The target, tRNA pseudouridine synthase A from Candidatus Hakubella thermalkaliphila: MDNPPSKNVRLVLEYDGARYHGFQRQAGRATIEEELLAGMERILQQKVKISYAGRTDAGVHARWQVINFHTTRDIDPHRFRWALNCVLPQDIVVKRAEIVALDFDARKNAREREYRYYILNRAYPSAFNQRCLLVTRTLDIEGMKEACGYLEGTHEFNSFCKLEEEGTDTVRNLYQCECRKEEDFVILIFRANSFLRHMVRSMVGTIMEVGLGKMAPTGVREILESRDRRRAGATAEARGLFLWDVRY

The starting design, an 89-residue minibinder: SLSEINVINEEGTIFILDPDNKEATREAATELFHELLMGPGDAVYLIIDKESGRSVELTIDEIFEALEEAFEAGQDNPLHALHNRIEAA

Modelled complex:
Amino acid sequence: MDNPPSKNVRLVLEYDGARYHGFQRQAGRATIEEELLAGMERILQQKVKISYAGRTDAGVHARWQVINFHTTRDIDPHRFRWALNCVLPQDIVVKRAEIVALDFDARKNAREREYRYYILNRAYPSAFNQRCLLVTRTLDIEGMKEACGYLEGTHEFNSFCKLEEEGTDTVRNLYQCECRKEEDFVILIFRANSFLRHMVRSMVGTIMEVGLGKMAPTGVREILESRDRRRAGATAEARGLFLWDVRY
Amino acid sequence: SLSEINVINEEGTIFILDPDNKEATREAATELFHELLMGPGDAVYLIIDKESGRSVELTIDEIFEALEEAFEAGQDNPLHALHNRIEAA
């Protein structure tokens, strides 16, 4: 009945999502969670359950995914990080490992998630970096900045998500929506308490319509207020999207 | 490039880290790291460079020190860490 005292281990991960069908384990599909659990359970010789801060879609990357798990193994977290990095695929890396409070939960205790979407805005692709969306037409940056401004704040984000269940609460507080230009990159930055499924990529798709001159910036506000997913732009490709940070 | 490293525990179990066979190396590394995490820090492992025949004995604590030193030097492959200690011996 009684087990040895549990420890709660937090890991911070970075990964290139290109080869994976998302974070969450799916039967018959390569996923980040499956690879992570395979490495962890083999090294610990113990089954574990993880909690994770963000469920990244197929092809989406992470700079700062946070997970935690409980274990009765007496492990040094620094050594565990090193062990994991020796056995995980090269596109999944443990950046940090630490013992945390037993009641810490990576999903429930996160107060803020930050996503960044990288657009390479120039006439030719990058030989060095495929983790961006190439756009060869000149983008209207000022229009995109204005569009971002309409999305900030607390709204019902029905127009910018994929709903799996009827009656899902779609109210979110988007603390920041920002468009920056850095050399040839246009970077969209989103900070919120949490995000709905496909929400960031849907917002990016609509902001891109503004950047391409296919929609006025005020059209973004109209779509938001309409609560009609069909009016939003096409969901942006996963390849440019990063889970950039999680704050507690 | 790095040559094969054999890691041998006190019981004679051999863990083969072969840069030319990534799948088998991953399996061996997984089993090795299970032992390294669970064992006492003063347990001794024999580390052999298969090509040169050079070797060094390292405790579990010293193996993790080698890994940390290699990482701080920009070498994140555990074979580098072990080769560094063999060369220093």

The site lay across two helical stretches of the target and their adjoining loops. One side presented Arg42, Ile43 and Gln45. The other ran from His78 and Arg79 into a largely nonpolar patch formed by Phe80, Trp82, Ala83, Cys86 and Val87. The binder's first helix spanned both sides, its second lay against the target's His78, Arg79 and Trp82, and its third reached the target's Cys86.

All structures and effects on binding described here were computed, not measured. Each mutant was compared with the reference, the best design up to that point, which at first was the starting design.

The first mutant carried methionine in place of Arg26, a first-helix residue that rested on the target's Val87 and hydrogen-bonded to its backbone. The binder was predicted to perform about like the reference, and the mutation was not kept. The mutant could not be placed reliably on the target, so its contacts were unknown, but the result suggested that a charge here was dispensable.

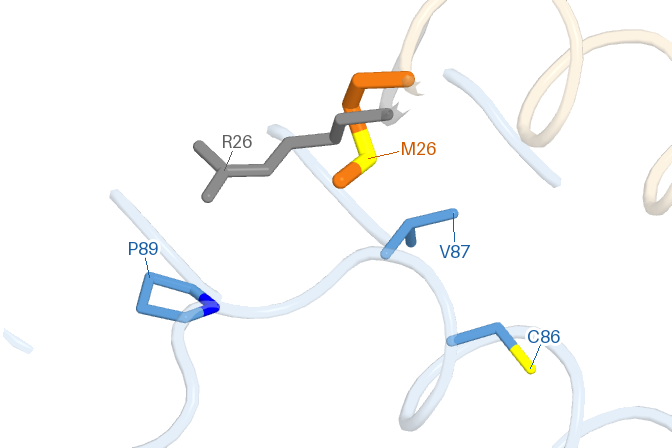
Methionine (orange) in place of the binder's Arg26 (gray), with the target's Cys86, Val87 and Pro89 in blue. The close-ups each come from a single predicted structure, whose polar contacts are dashed; a bond that most other predictions lack is treated as absent in the text.

In the second helix, isoleucine was tried in place of Phe64, whose ring lay against the target's Arg79 and Trp82. The predicted interaction suffered. No dependable binding geometry emerged, though a flat ring probably covers arginine and tryptophan side chains better than a shorter, branched group can.

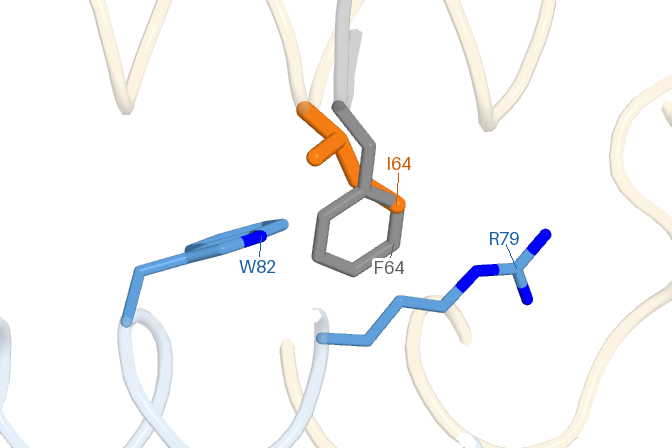
Isoleucine in place of Phe64, with the target's Arg79 and Trp82.

A double mutant combined tryptophan in place of Met38 with glutamine in place of Asp61. The first-helix methionine had touched the target's Arg73, and the second-helix aspartate had formed a salt bridge with its Arg79. This variant lost predicted affinity. Its placement was uncertain, and the cost of added bulk could not be separated from that of lost charge.

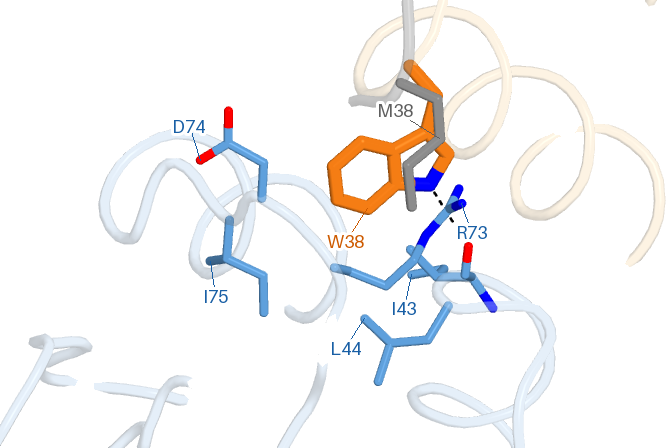
Tryptophan in place of Met38, with the target's Ile43, Leu44, Arg73, Asp74 and Ile75.

Another pair put glutamine in place of His34 and tyrosine in place of Phe71. From the first helix, His34 had nestled against the target's Ile43 and Gln45, hydrogen-bonding to Gln45 and to the Ile43 backbone. From the second, Phe71 had leaned on the target's Trp82. For modelled binding, the pair was detrimental. The complex was too uncertain to interpret, and this mutant alone could not assign blame to either mutation.

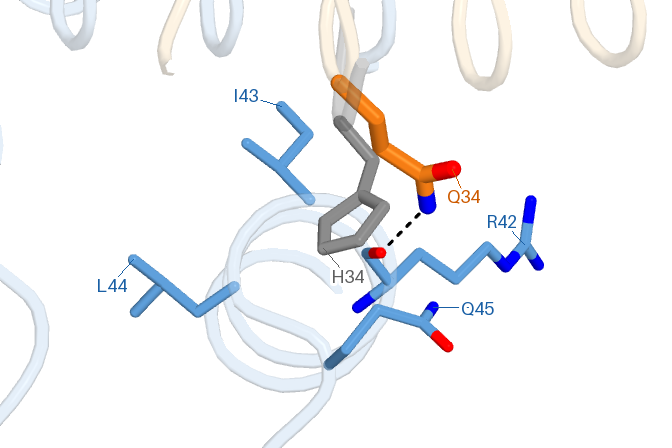
Glutamine in place of His34, with the target's Arg42, Ile43, Leu44 and Gln45.

Asparagine in place of Asp61 removed the charge that paired with the target's Arg79 while preserving the side chain's shape. Against the reference, it was predicted to leave binding essentially unchanged, and aspartate stayed. Asn61 hydrogen-bonded to the same arginine, suggesting that a short, neutral polar group could stand in for the salt bridge.

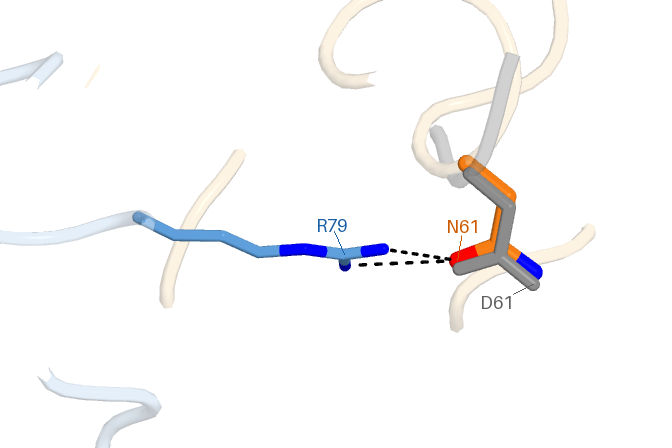
Asparagine in place of Asp61, with the target's Arg79.

Next came tryptophan in place of Glu31, a first-helix residue salt-bridged to the target's Arg42. Computationally, this mutant bound less favorably than the reference. It yielded no trustworthy pose. Tryptophan cannot form a salt bridge, so the missing charge, the large ring or both may have been responsible.

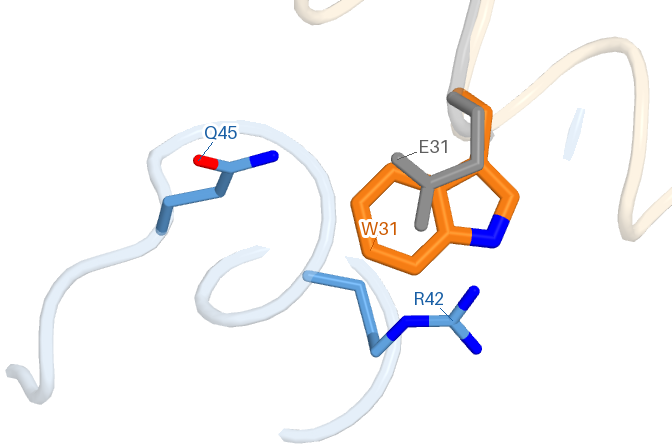
Tryptophan in place of Glu31, laid onto the reference's pose, with the target's Arg42 and Gln45.

Lysine in place of Arg26 offered a different positive group where arginine had contacted the target's Val87. In the prediction, the binder performed much like the reference, which was retained. Lys26 only grazed the target's Glu35 and Val87, while the backbones of the binder's Leu36 and Gly39 gained hydrogen bonds to the target's Arg79. Together with the methionine result, this suggested a tolerant position.

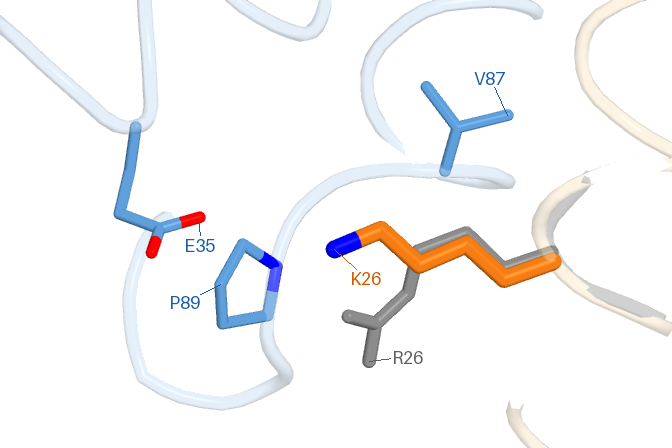
Lysine in place of Arg26, with the target's Glu35, Val87 and Pro89.

Isoleucine in place of Leu67 moved the branch point of a second-helix side chain that sat against the target's Trp82. The modelled interaction benefited, and this mutant became the reference. Ile67 touched both Trp82 and Cys86 on the target, and the backbones of the binder's Leu36, Leu37 and Gly39 gained hydrogen bonds to the target's Arg79. The same nonpolar volume, differently shaped, apparently fitted this patch better.

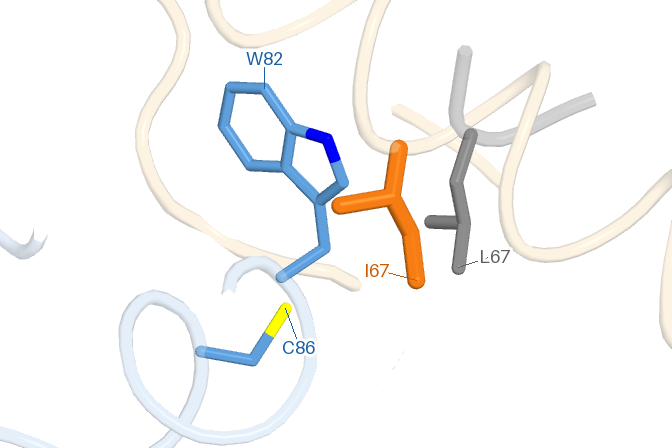
Isoleucine in place of Leu67, with the target's Trp82 and Cys86.

Glutamate in place of Ile67 then brought a charge to that contact with the target's Trp82 and Cys86. The variant lost computed affinity. The binder shifted, and Glu67 left Cys86, lying against the target's Trp82 and His78, hydrogen-bonding to that histidine and forming a salt bridge with the target's Arg81. The binder's Pro19 and Lys22 gained hydrogen bonds, while its Leu36 and Leu37 lost contacts. The new polar links seemingly did not repay the disturbed nonpolar fit.

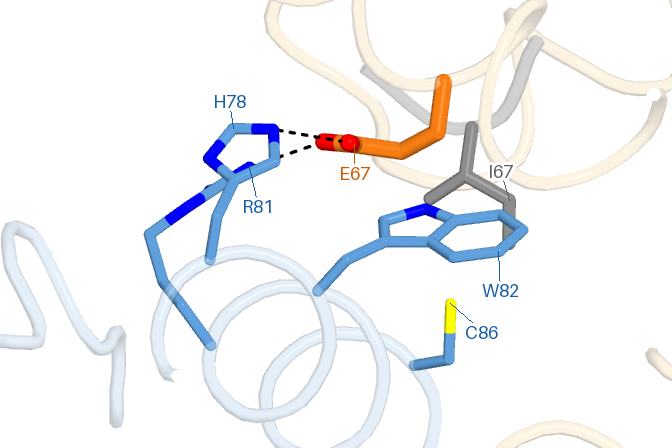
Glutamate in place of Ile67, with the target's His78, Arg81, Trp82 and Cys86.

Tryptophan in place of Phe33 enlarged a first-helix ring that lay on the target's Ala83 and Cys86. For predicted binding, the mutation was strongly detrimental. No reliable complex was obtained. A ring seated against such small residues lies close to the target's backbone, which may have left no room for an indole.

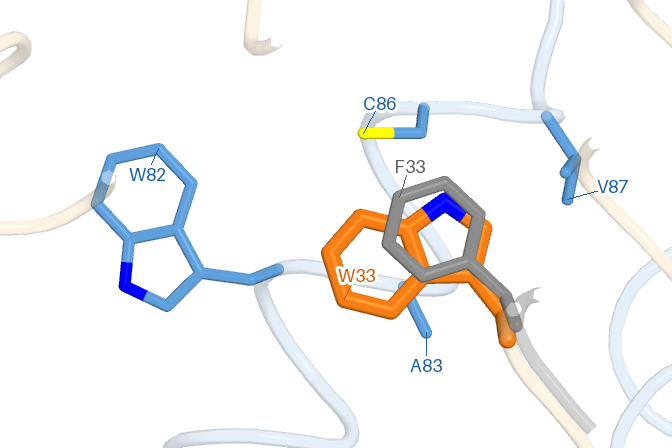
Tryptophan in place of Phe33, with the target's Trp82, Ala83, Cys86 and Val87.

Tryptophan was also tried in place of Ile67, the neighbor of the target's Trp82 and Cys86. Against the reference, it was predicted to make a far poorer binder. Its pose was unresolved, but the series at this position suggested that size and shape mattered as well as nonpolar character.

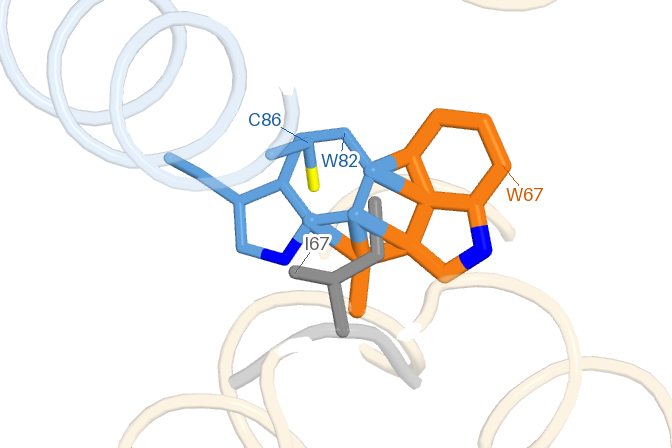
Tryptophan in place of Ile67, with the target's Trp82 and Cys86.

Glutamine in place of His34 was then examined alone, replacing the ring that hydrogen-bonded to the target's Gln45 and Ile43 backbone. Computationally, the mutant bound unfavorably compared with the reference. Gln34 still touched both residues and bonded to Gln45, but the backbone bond was gone. The binder's Leu36 and Leu37 also lost their bonds to the target's Arg79, and Leu37 its contact with the target's Ile75. A flexible amide probably reproduced the ring's geometry only in part.

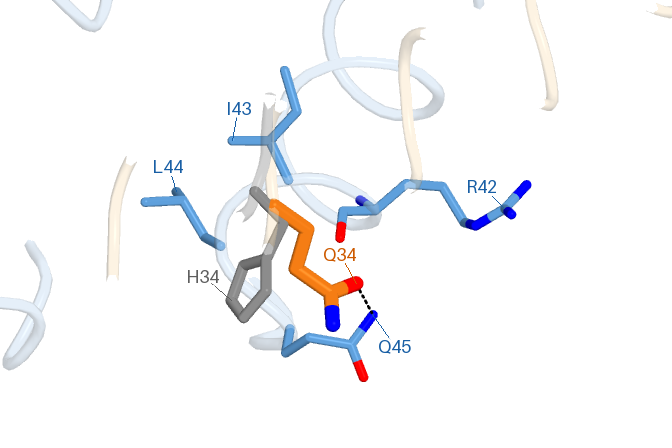
Glutamine in place of His34, with the target's Arg42, Ile43, Leu44 and Gln45.

In the third helix, methionine went in place of the binder's Pro78, which had rested on the target's Cys86. The binder was predicted to outperform the reference and replaced it, carrying Ile67 along. Met78 barely reached Cys86, but the binder's Thr30 and Phe33 gained contact with the target's Ile43, and Phe33 with its Val87. Meanwhile, the binder's Leu36 and Leu37 gave up their bonds to the target's Arg79, and Leu37 parted from its Ile75. The benefit may therefore have been indirect, arising from how the first helix settled.

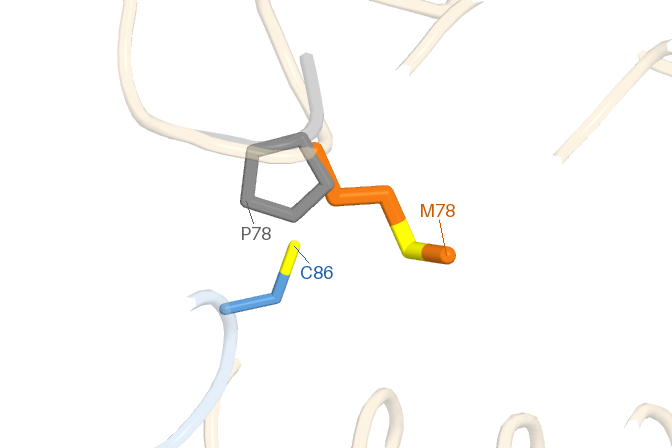
Methionine in place of the binder's Pro78, with the target's Cys86.

Asparagine in place of His34 set a shorter amide where histidine met the target's Ile43 and Gln45. The predicted interaction suffered greatly. Asn34 touched both residues and kept the bond to the Ile43 backbone, but lost the one to Gln45. Each amide had thus preserved a different hydrogen bond, suggesting that neither matched histidine's combination of reach, shape and polarity.

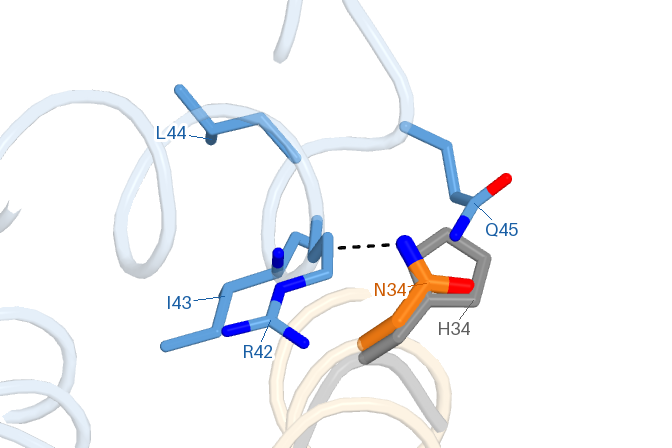
Asparagine in place of His34, with the target's Arg42, Ile43, Leu44 and Gln45.

Alanine in place of Thr30 was paired with isoleucine in place of Met78. The first-helix threonine had pressed against the target's Arg42 and Ile43, while the methionine had skimmed its Cys86. This variant gained substantially in predicted affinity and became the reference. Ala30 retained only the Arg42 contact, and Ile78 still just brushed Cys86. The binder's Arg26 and Met38 lost packing against the target's Val87 and Leu44, respectively. These contacts did not explain the gain. Alanine's preference for helices may have helped, but neither mutation was tested alone.

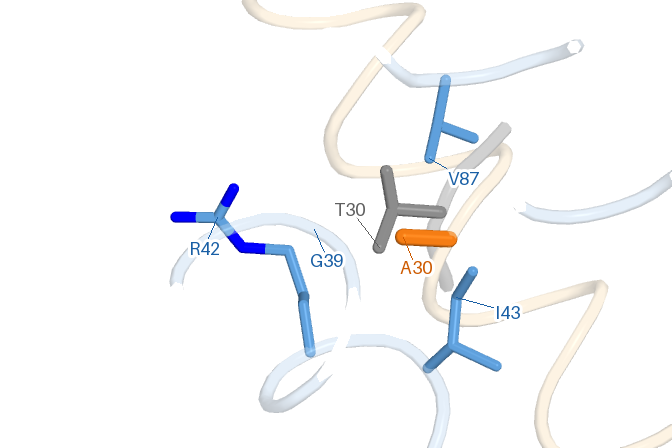
Alanine in place of Thr30, with the target's Gly39, Arg42, Ile43 and Val87.

Aspartate in place of Glu68 shortened a second-helix side chain that hydrogen-bonded to the target's His78 and lay along its Trp82. For computed binding, the mutation was highly detrimental. Asp68 traded those contacts for a hydrogen bond to Trp82. The binder's Phe33 also lost touch with the target's Ile43 and Val87, and Phe71 with the target's Asn85. Since the charge was unchanged, glutamate's extra reach probably mattered.

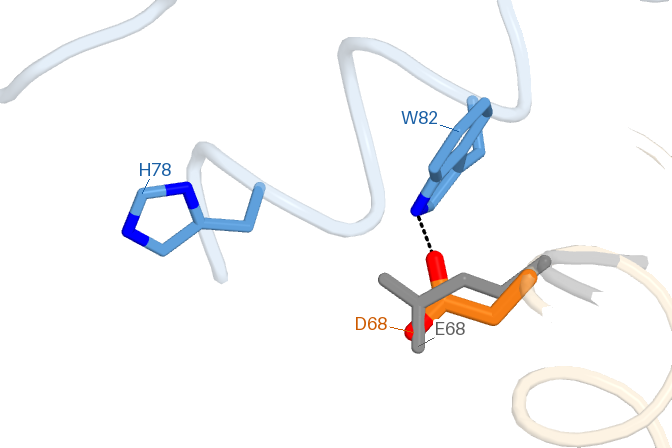
Aspartate in place of Glu68, with the target's His78 and Trp82.

The best design overall carried alanine in place of Thr30, isoleucine in place of Leu67 and isoleucine in place of Pro78. It was predicted to bind far better than the starting design, with a confidently modelled interface.

Its sequence: SLSEINVINEEGTIFILDPDNKEATREAAAELFHELLMGPGDAVYLIIDKESGRSVELTIDEIFEAIEEAFEAGQDNILHALHNRIEAA

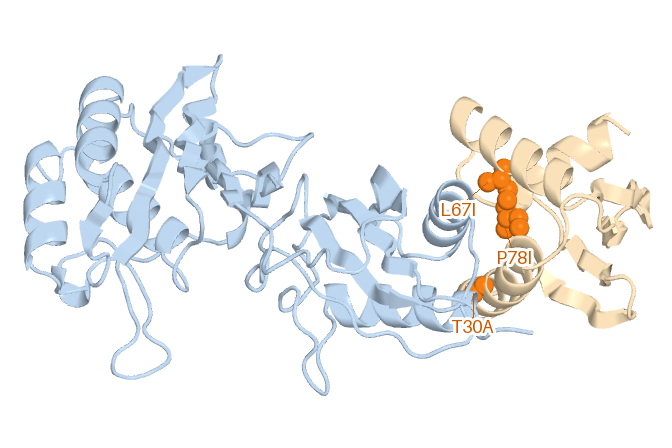
The whole final complex, with the target in pale blue, the binder in pale orange and the side chains that differ from the start as orange spheres.

Against this target, the predictions favored a closely fitted nonpolar center. The binder's Phe33 covered the target's Ile43, Ala83, Cys86 and Val87, while Ile67 and Phe71 met its Trp82 and Cys86. Alongside, the binder's Phe64 lay on the target's Arg79, and Leu37, which was never varied, on its Arg79 and Phe80. Alanine at binder position 30 and isoleucine at 78 were favored as a pair.

Around that center, the predictions preferred polar side chains of suitable reach: histidine at 34 for the target's Ile43 and Gln45, glutamate at 68 for its His78 and Trp82, and aspartate or asparagine at 61 for its Arg79. Binder position 26 accepted arginine, lysine or methionine. The predictions disfavored tryptophan at 31, 33 or 67, glutamate at 67, isoleucine at 64, either amide at 34 and the shorter acid at 68.